Researcher: The target is a DUF3499 family protein from Cryobacterium, possibly just one domain, and the binder is a nanobody.

Target: MTFRPCSRVACLEPSVATLTFDYGESLAVLGPLSGRKEPHSFDLCSRHAERTSAPQGWQLMRHRFVADDPDSPR

Starting nanobody: QVQLVESGGGLVQAGGSLRLSCAASGFTSDYYIMHWYRQAPGKEREWVAAISSRDGSTHYADSVKGRFTISRDNAKNTVYLQMNSLKPEDTAVYYCNVLRLGRGGELLDYWGQGTQVTVSA

Co-folded model of the target and the binder:
């Protein structure tokens, strides 16, 4: 429904991934775009998702998804 | 350039209240998440609360839920932590933290210097 642009300021590309957090464990998780826009997350376009990294003291987990199947589910 | 300045710490008796402030400056109006953390002597740093700059929604650690309230003033780019019903175990250095995206999409965090909160009987 609502356009979900990349959360990086001045980026107008559509988002393909969501970066979420476990604050207690200092863990950032990059996974598929969430079903809803979440206030405690960052949505990222393909370019920024590929380039993202975690700051010192954090771990980044990249949730791999199958992205090379443009065909319908069958 | 990015500066986070905490204030409001001090000595307070158990059952009392204290309000911490974190003034943020030196970064643009990017979407970011502000946090409070605390670290007691001899313990690991503990996350306390978070607030989103986009819509003001909040999350709390279970240990403080119902007693602490995080809030923000958009006009001043300042975040507060209202701490009520304080206990000796709340004694710690409280840190302000900001989590944001950098220019290339990298996740960046920034920390203040901390403010001491001491809760005595």
């Amino acid at each position: 429904m609502t356009f979900r642009p990349c959360s990086r300021v001045a980026c107008l590309e559509p988002s393909v991934a969501t970066l979420t957090f476990d604050y207690g464990e200092s863990l950032a998780v990059l996974g598929p775009l969430s079903g809803r826009k979440e206030p405690h997350s960052f949505d990222l376009c393909s370019r920024h998702a590929e380039r993202t990294s975690a700051p010192q003291g954090w771990q980044l987990m990249r949730h791999r998804f199958v992205a090379d199947d443009p065909d319908s589910p069958r | 350039q990015v500066q986070l300045v905490e204030s409001g710490g001090g000595l307070v008796q158990a059952g009392g209240s204290l309000r911490l402030s974190c003034a943020a400056s030196g970064f643009t109006s990017d979407y970011y998440i502000m946090h409070w953390y605390r670290q007691a002597p001899g313990k690991e740093r503990e996350w306390v609360a978070a607030i989103s700059s986009r819509d003001g929604s909040t999350h709390y650690a279970d240990s403080v839920k119902g007693r602490f309230t995080i809030s923000r003033d958009n006009a001043k780019n300042t975040v507060y932590l209202q701490m009520n019903s304080l206990k000796p175990e709340d004694t710690a250095v409280y840190y302000c933290n900001v989590l944001r995206l950098g220019r290339g999409g990298e996740l960046l965090d920034y920390w203040g210097q901390g403010t001491q909160v001491t809760v005595s009987a």

What is the site like?

Modeller: The target's strands supply hydrophobic Leu19, Phe21, Phe42 and Leu44, and a helix adds Tyr23. Its loops offer Arg8, Lys37, His40 and the stretch from Thr52 to Pro55. Numbering is sequential along each chain, without an antibody scheme. All structures and binding changes here are a computational model's predictions, not measurements.

Researcher: The first round pairs Y31G in CDR1 with E106R in CDR3. What happens?

Modeller: Computed binding goes down sharply, and no reliable pose emerges. Tyr31 had rested on the target's Phe42 and hydrogen-bonded to its Ser41 backbone, while Glu106 only grazed the target. Losing the ring may matter, but so may the charge reversal.

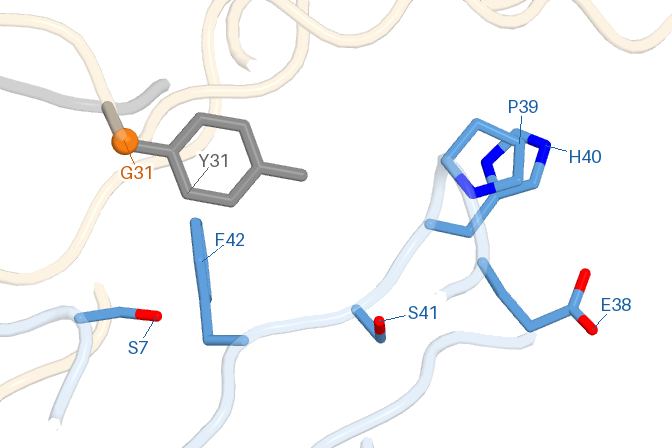
Y31G near the target's Ser41 and Phe42, with the old side chain gray, the new residue orange and target residues blue. These views use one predicted model apiece and draw its polar contacts as dashes; the text follows the consensus of the predictions, so the two can differ.

Researcher: And L101I, in CDR3?

Modeller: It comes out ahead in the prediction and becomes the incumbent, the best design so far. Isoleucine keeps leucine's contacts with the target's Arg8, Phe42 and Leu44, though not Ser7, and the binder's Leu99 now reaches Phe42. Branching nearer the backbone may suit this hydrophobic patch.

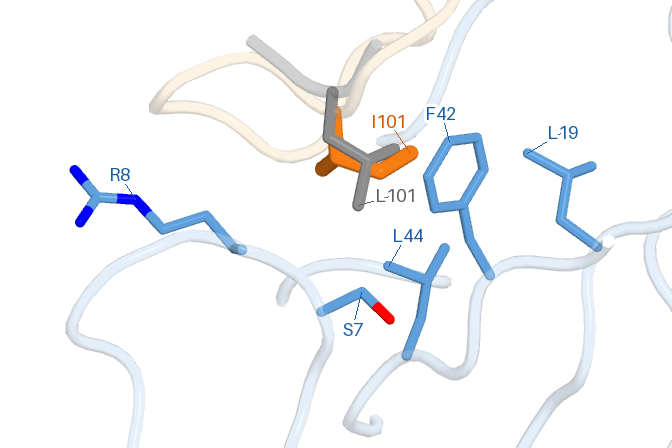
L101I beside the target's Arg8, Phe42 and Leu44.

Researcher: What about Y31I with L99R, in CDR3?

Modeller: The pair is disfavored by the calculation. Ile31 keeps tyrosine's current contact with the target's Ser7 and adds Phe42. Arg99 trades the target's Trp58 for Pro55 and puts a charge against Phe21 and Phe42, a plausible cost. The binder's Leu107 also loses its backbone hydrogen bond to the target's Ser53.

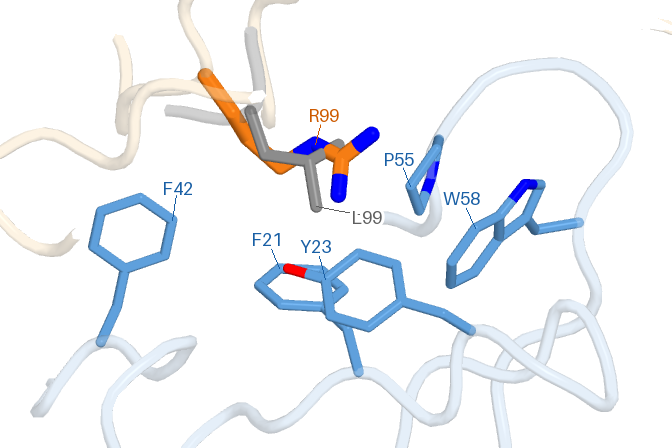
L99R among the target's Phe21, Phe42, Pro55 and Trp58.

Researcher: Y31L and Y32S, both in CDR1?

Modeller: That design is less likely to bind, by the model. Leu31 touches the target's Ser7 and now Val9, while position 32 skims Phe42 either way. The binder's Arg103 loses a backbone hydrogen bond to the target's Arg8, but contacts form elsewhere, so the cause is unclear.

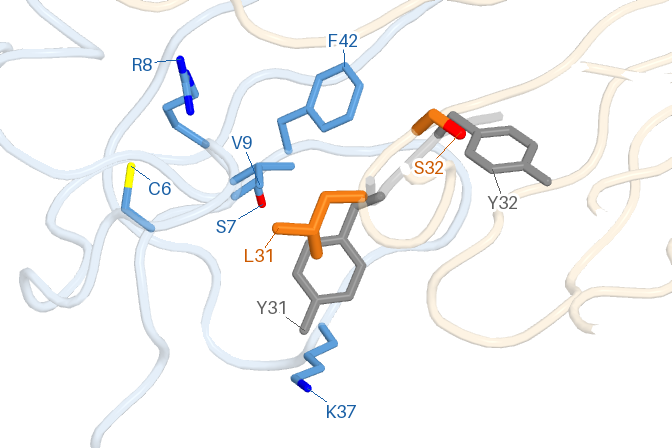
Y31L and Y32S near the target's Ser7, Val9 and Phe42.

Researcher: R54K in CDR2, with G105I in CDR3?

Modeller: They are predicted to be very harmful, leaving no dependable pose. Arg54 had hydrogen-bonded to the target's Glu38 and Ser41 backbone, despite sitting near its positive Lys37. Gly105 had made a backbone hydrogen bond to the target's Thr52, which bulky isoleucine might obstruct.

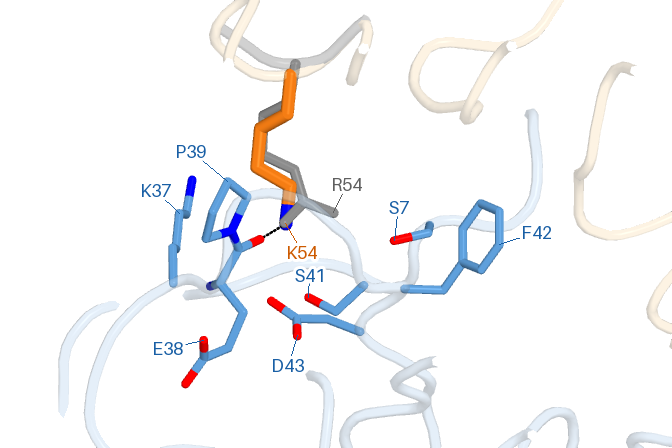
R54K near the target's Lys37, Glu38 and Ser41.

Researcher: How about S29A in CDR1 and D109K in CDR3?

Modeller: They come out far behind in the prediction, without a credible pose. Ser29 had only brushed the target's Val9, and Asp109 lay against its Pro55. The charge reversal is the more drastic change, but these contacts don't explain the loss.

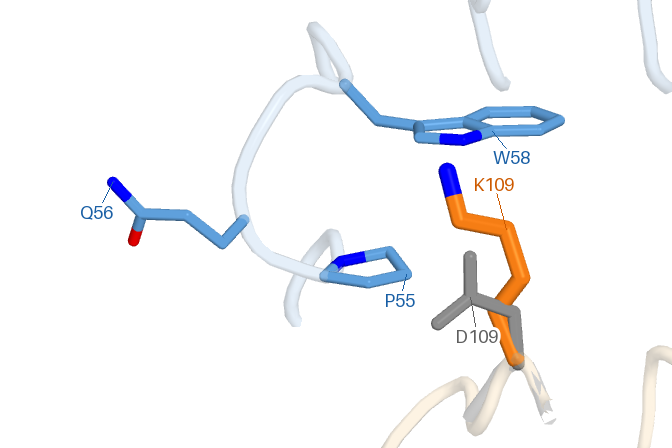
D109K by the target's Pro55, Gln56 and Trp58.

Researcher: I101G with G105L?

Modeller: Computed binding drops steeply, and the model cannot place the binder with confidence. Gly101 has no side chain to cover the target's Phe42 and Leu44, while Leu105 adds bulk where glycine met its Thr52. Either could be responsible.

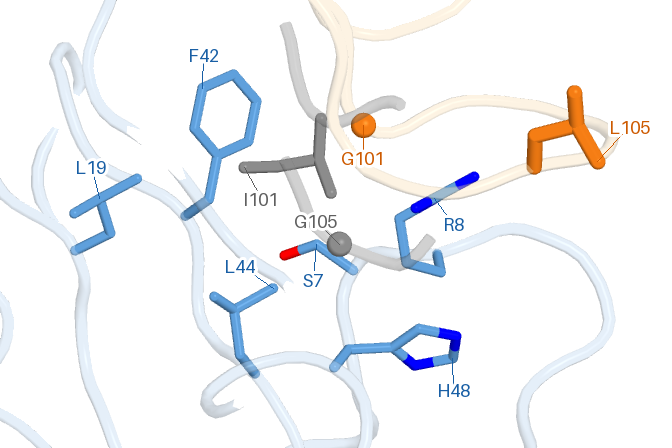
I101G and G105L around the target's Arg8, Phe42, Leu44 and His48.

Researcher: G104W and L107V, both in CDR3?

Modeller: Together they are predicted to be harmless but no help, so the incumbent stays. Trp104, like glycine, only skirts the target's His48 and Arg51. Val107 gives up the target's Leu19 and Phe42 but retains Phe21, Pro55 and the backbone bond to Ser53, which may be enough.

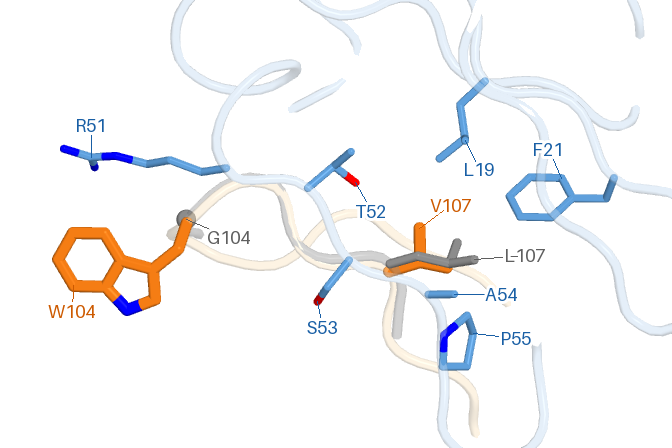
L107V and G104W near the target's Phe21, Arg51, Ser53 and Pro55.

Researcher: A50P and R54E, in CDR2?

Modeller: Computed binding is about level, and neither is kept. Position 50 shifts from the target's Tyr23 to its His40. Glu54 removes the like-charge pairing with the target's Lys37, but also arginine's hydrogen bonds, and finds no stable partner. These effects may cancel.

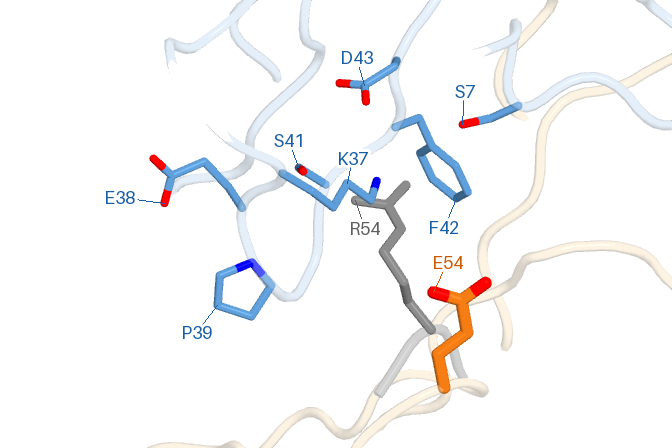
R54E near the target's Lys37, Glu38 and Ser41.

Researcher: And A50P with R100F, in CDR3?

Modeller: This pair is favored by the calculation and joins L101I in the incumbent. Pro50 keeps alanine's contact with the target's Tyr23 and adds His40, and the binder's His35 and His59 hydrogen-bond to those two rings, respectively. Phe100, like arginine, hardly meets the target's Phe42, so any contribution may be indirect. Neither mutation can be credited alone.

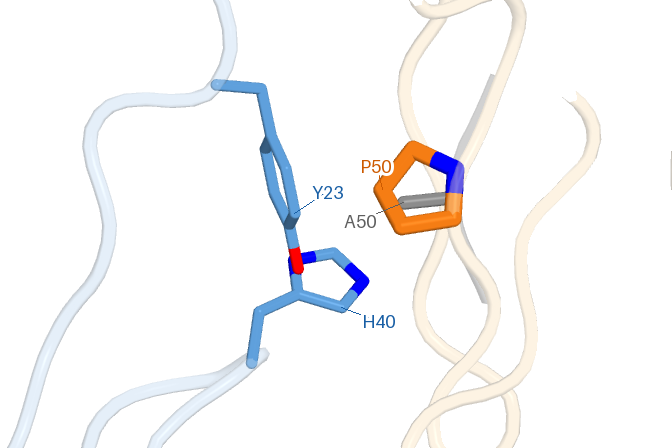
A50P beside the target's Tyr23 and His40.

Researcher: Y31A with I101F?

Modeller: The variant is much less likely to bind, by the model. Ala31 still touches the target's Ser7, and Phe101 extends isoleucine's reach to its Leu19 and Thr52. However, the binder's Ser57 and His59 lose hydrogen bonds to the target's His40. The larger ring may displace the binder, or the missing tyrosine may matter.

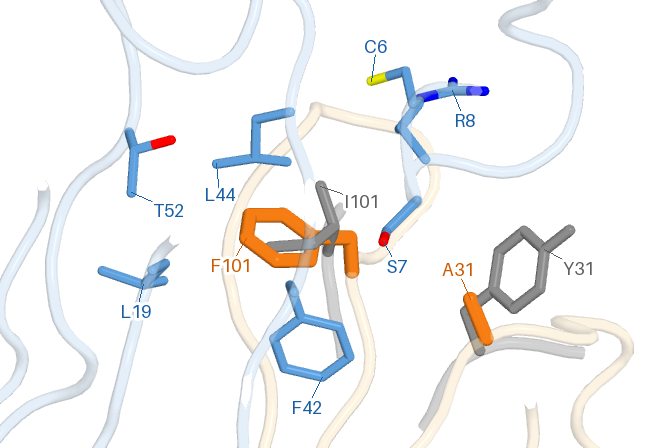
I101F and Y31A near the target's Ser7, Leu19, Phe42 and Thr52.

Researcher: T58R in CDR2, with L107Q?

Modeller: Computed binding goes down. Position 58 stays marginal to the target's His40. Gln107 loses the target's Phe42, and a hydrogen bond to its Ser53 backbone replaces the backbone-to-backbone pairing. A polar amide probably suits the target's Leu19 and Phe21 poorly.

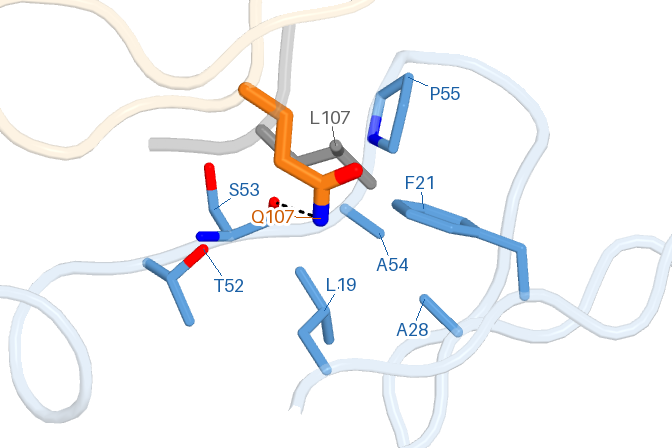
L107Q among the target's Leu19, Phe21, Ser53 and Pro55.

Researcher: H35M in CDR1, with L107S?

Modeller: The calculation strongly disfavors them and finds no trustworthy pose. Methionine cannot reproduce His35's hydrogen bond to the target's Tyr23, and small, polar serine would cover little of its Phe21 and Pro55. Both could contribute.

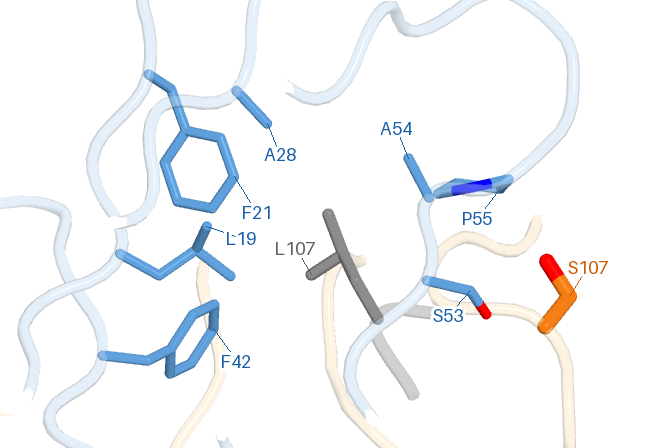
L107S laid onto the incumbent's pose, near the target's Leu19, Phe21 and Pro55.

Researcher: R54E together with L107V?

Modeller: They are predicted to be helpful, and both enter the incumbent. Glu54 turns repulsion from the target's Lys37 into a salt bridge. Val107 again sheds the target's Leu19 and Phe42 while holding Phe21, Pro55 and Ser53. The binder's Ser52 takes over from Ser57 and His59 in hydrogen-bonding to the target's His40. Both mutations appeared in neutral pairs earlier, so context seems important.

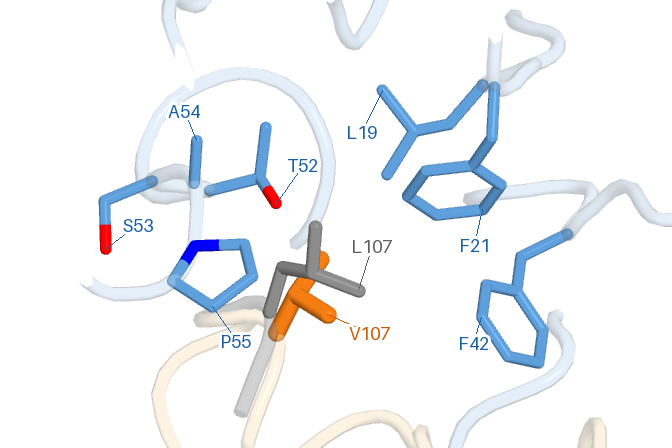
L107V beside the target's Phe21, Ser53 and Pro55.

Researcher: Y32S on its own?

Modeller: It comes out about even in the prediction and isn't kept. Either side chain only grazes the target's Phe42. That suggests Y31L caused the earlier loss with Y32S, although the background differs.

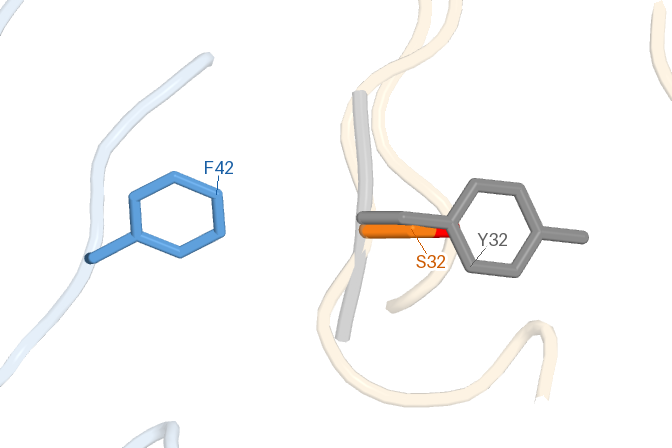
Y32S near the target's Phe42.

Researcher: And G105N?

Modeller: Computed binding goes down a long way. Asparagine hydrogen-bonds to the target's His48 and leans on Arg51, but glycine's backbone bond to Thr52 disappears, as do the binder Ser52's bonds to the target's His40. With isoleucine and leucine also in losing variants, this position probably needs glycine's small size or flexibility.

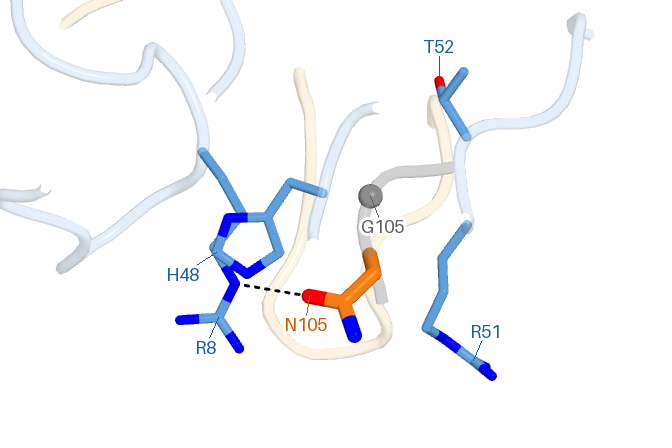
G105N near the target's His48, Arg51 and Thr52.

Researcher: Which design is best overall?

Modeller: The one with A50P, R54E, R100F, L101I and L107V. It comes out far ahead of the start in the prediction, with a moderately confident interface.

Final nanobody: QVQLVESGGGLVQAGGSLRLSCAASGFTSDYYIMHWYRQAPGKEREWVAPISSEDGSTHYADSVKGRFTISRDNAKNTVYLQMNSLKPEDTAVYYCNVLFIGRGGEVLDYWGQGTQVTVSA

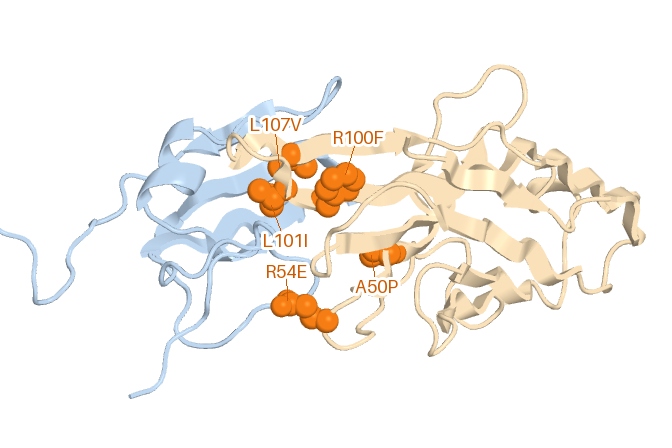
The final complex, with the target pale blue, the binder pale orange and the changed side chains as orange spheres.

Researcher: So what does this target want from a binder?

Modeller: The predictions favor aliphatic side chains over its hydrophobic patch: the binder's Ile33 and Leu99 on the target's Phe21 and Phe42, Ile101 on its Phe42 and Leu44, and valine or leucine at 107 on its Phe21 and Pro55. The target's Tyr23 is held by the binder's His35, Trp47 and Pro50, and its His40 by hydrogen bonds from CDR2. Glutamate at binder position 54 can complement the target's Lys37, depending on context.

They also favor keeping the binder's Gly105 and the CDR3 backbone bonds to the target's Thr52 and Ser53. Side chains at 105 are the clearest thing to avoid. On evidence from paired mutations only, also avoid replacing Tyr31, positive charge at 99 or 109, glycine or phenylalanine at 101, and polar residues at 107.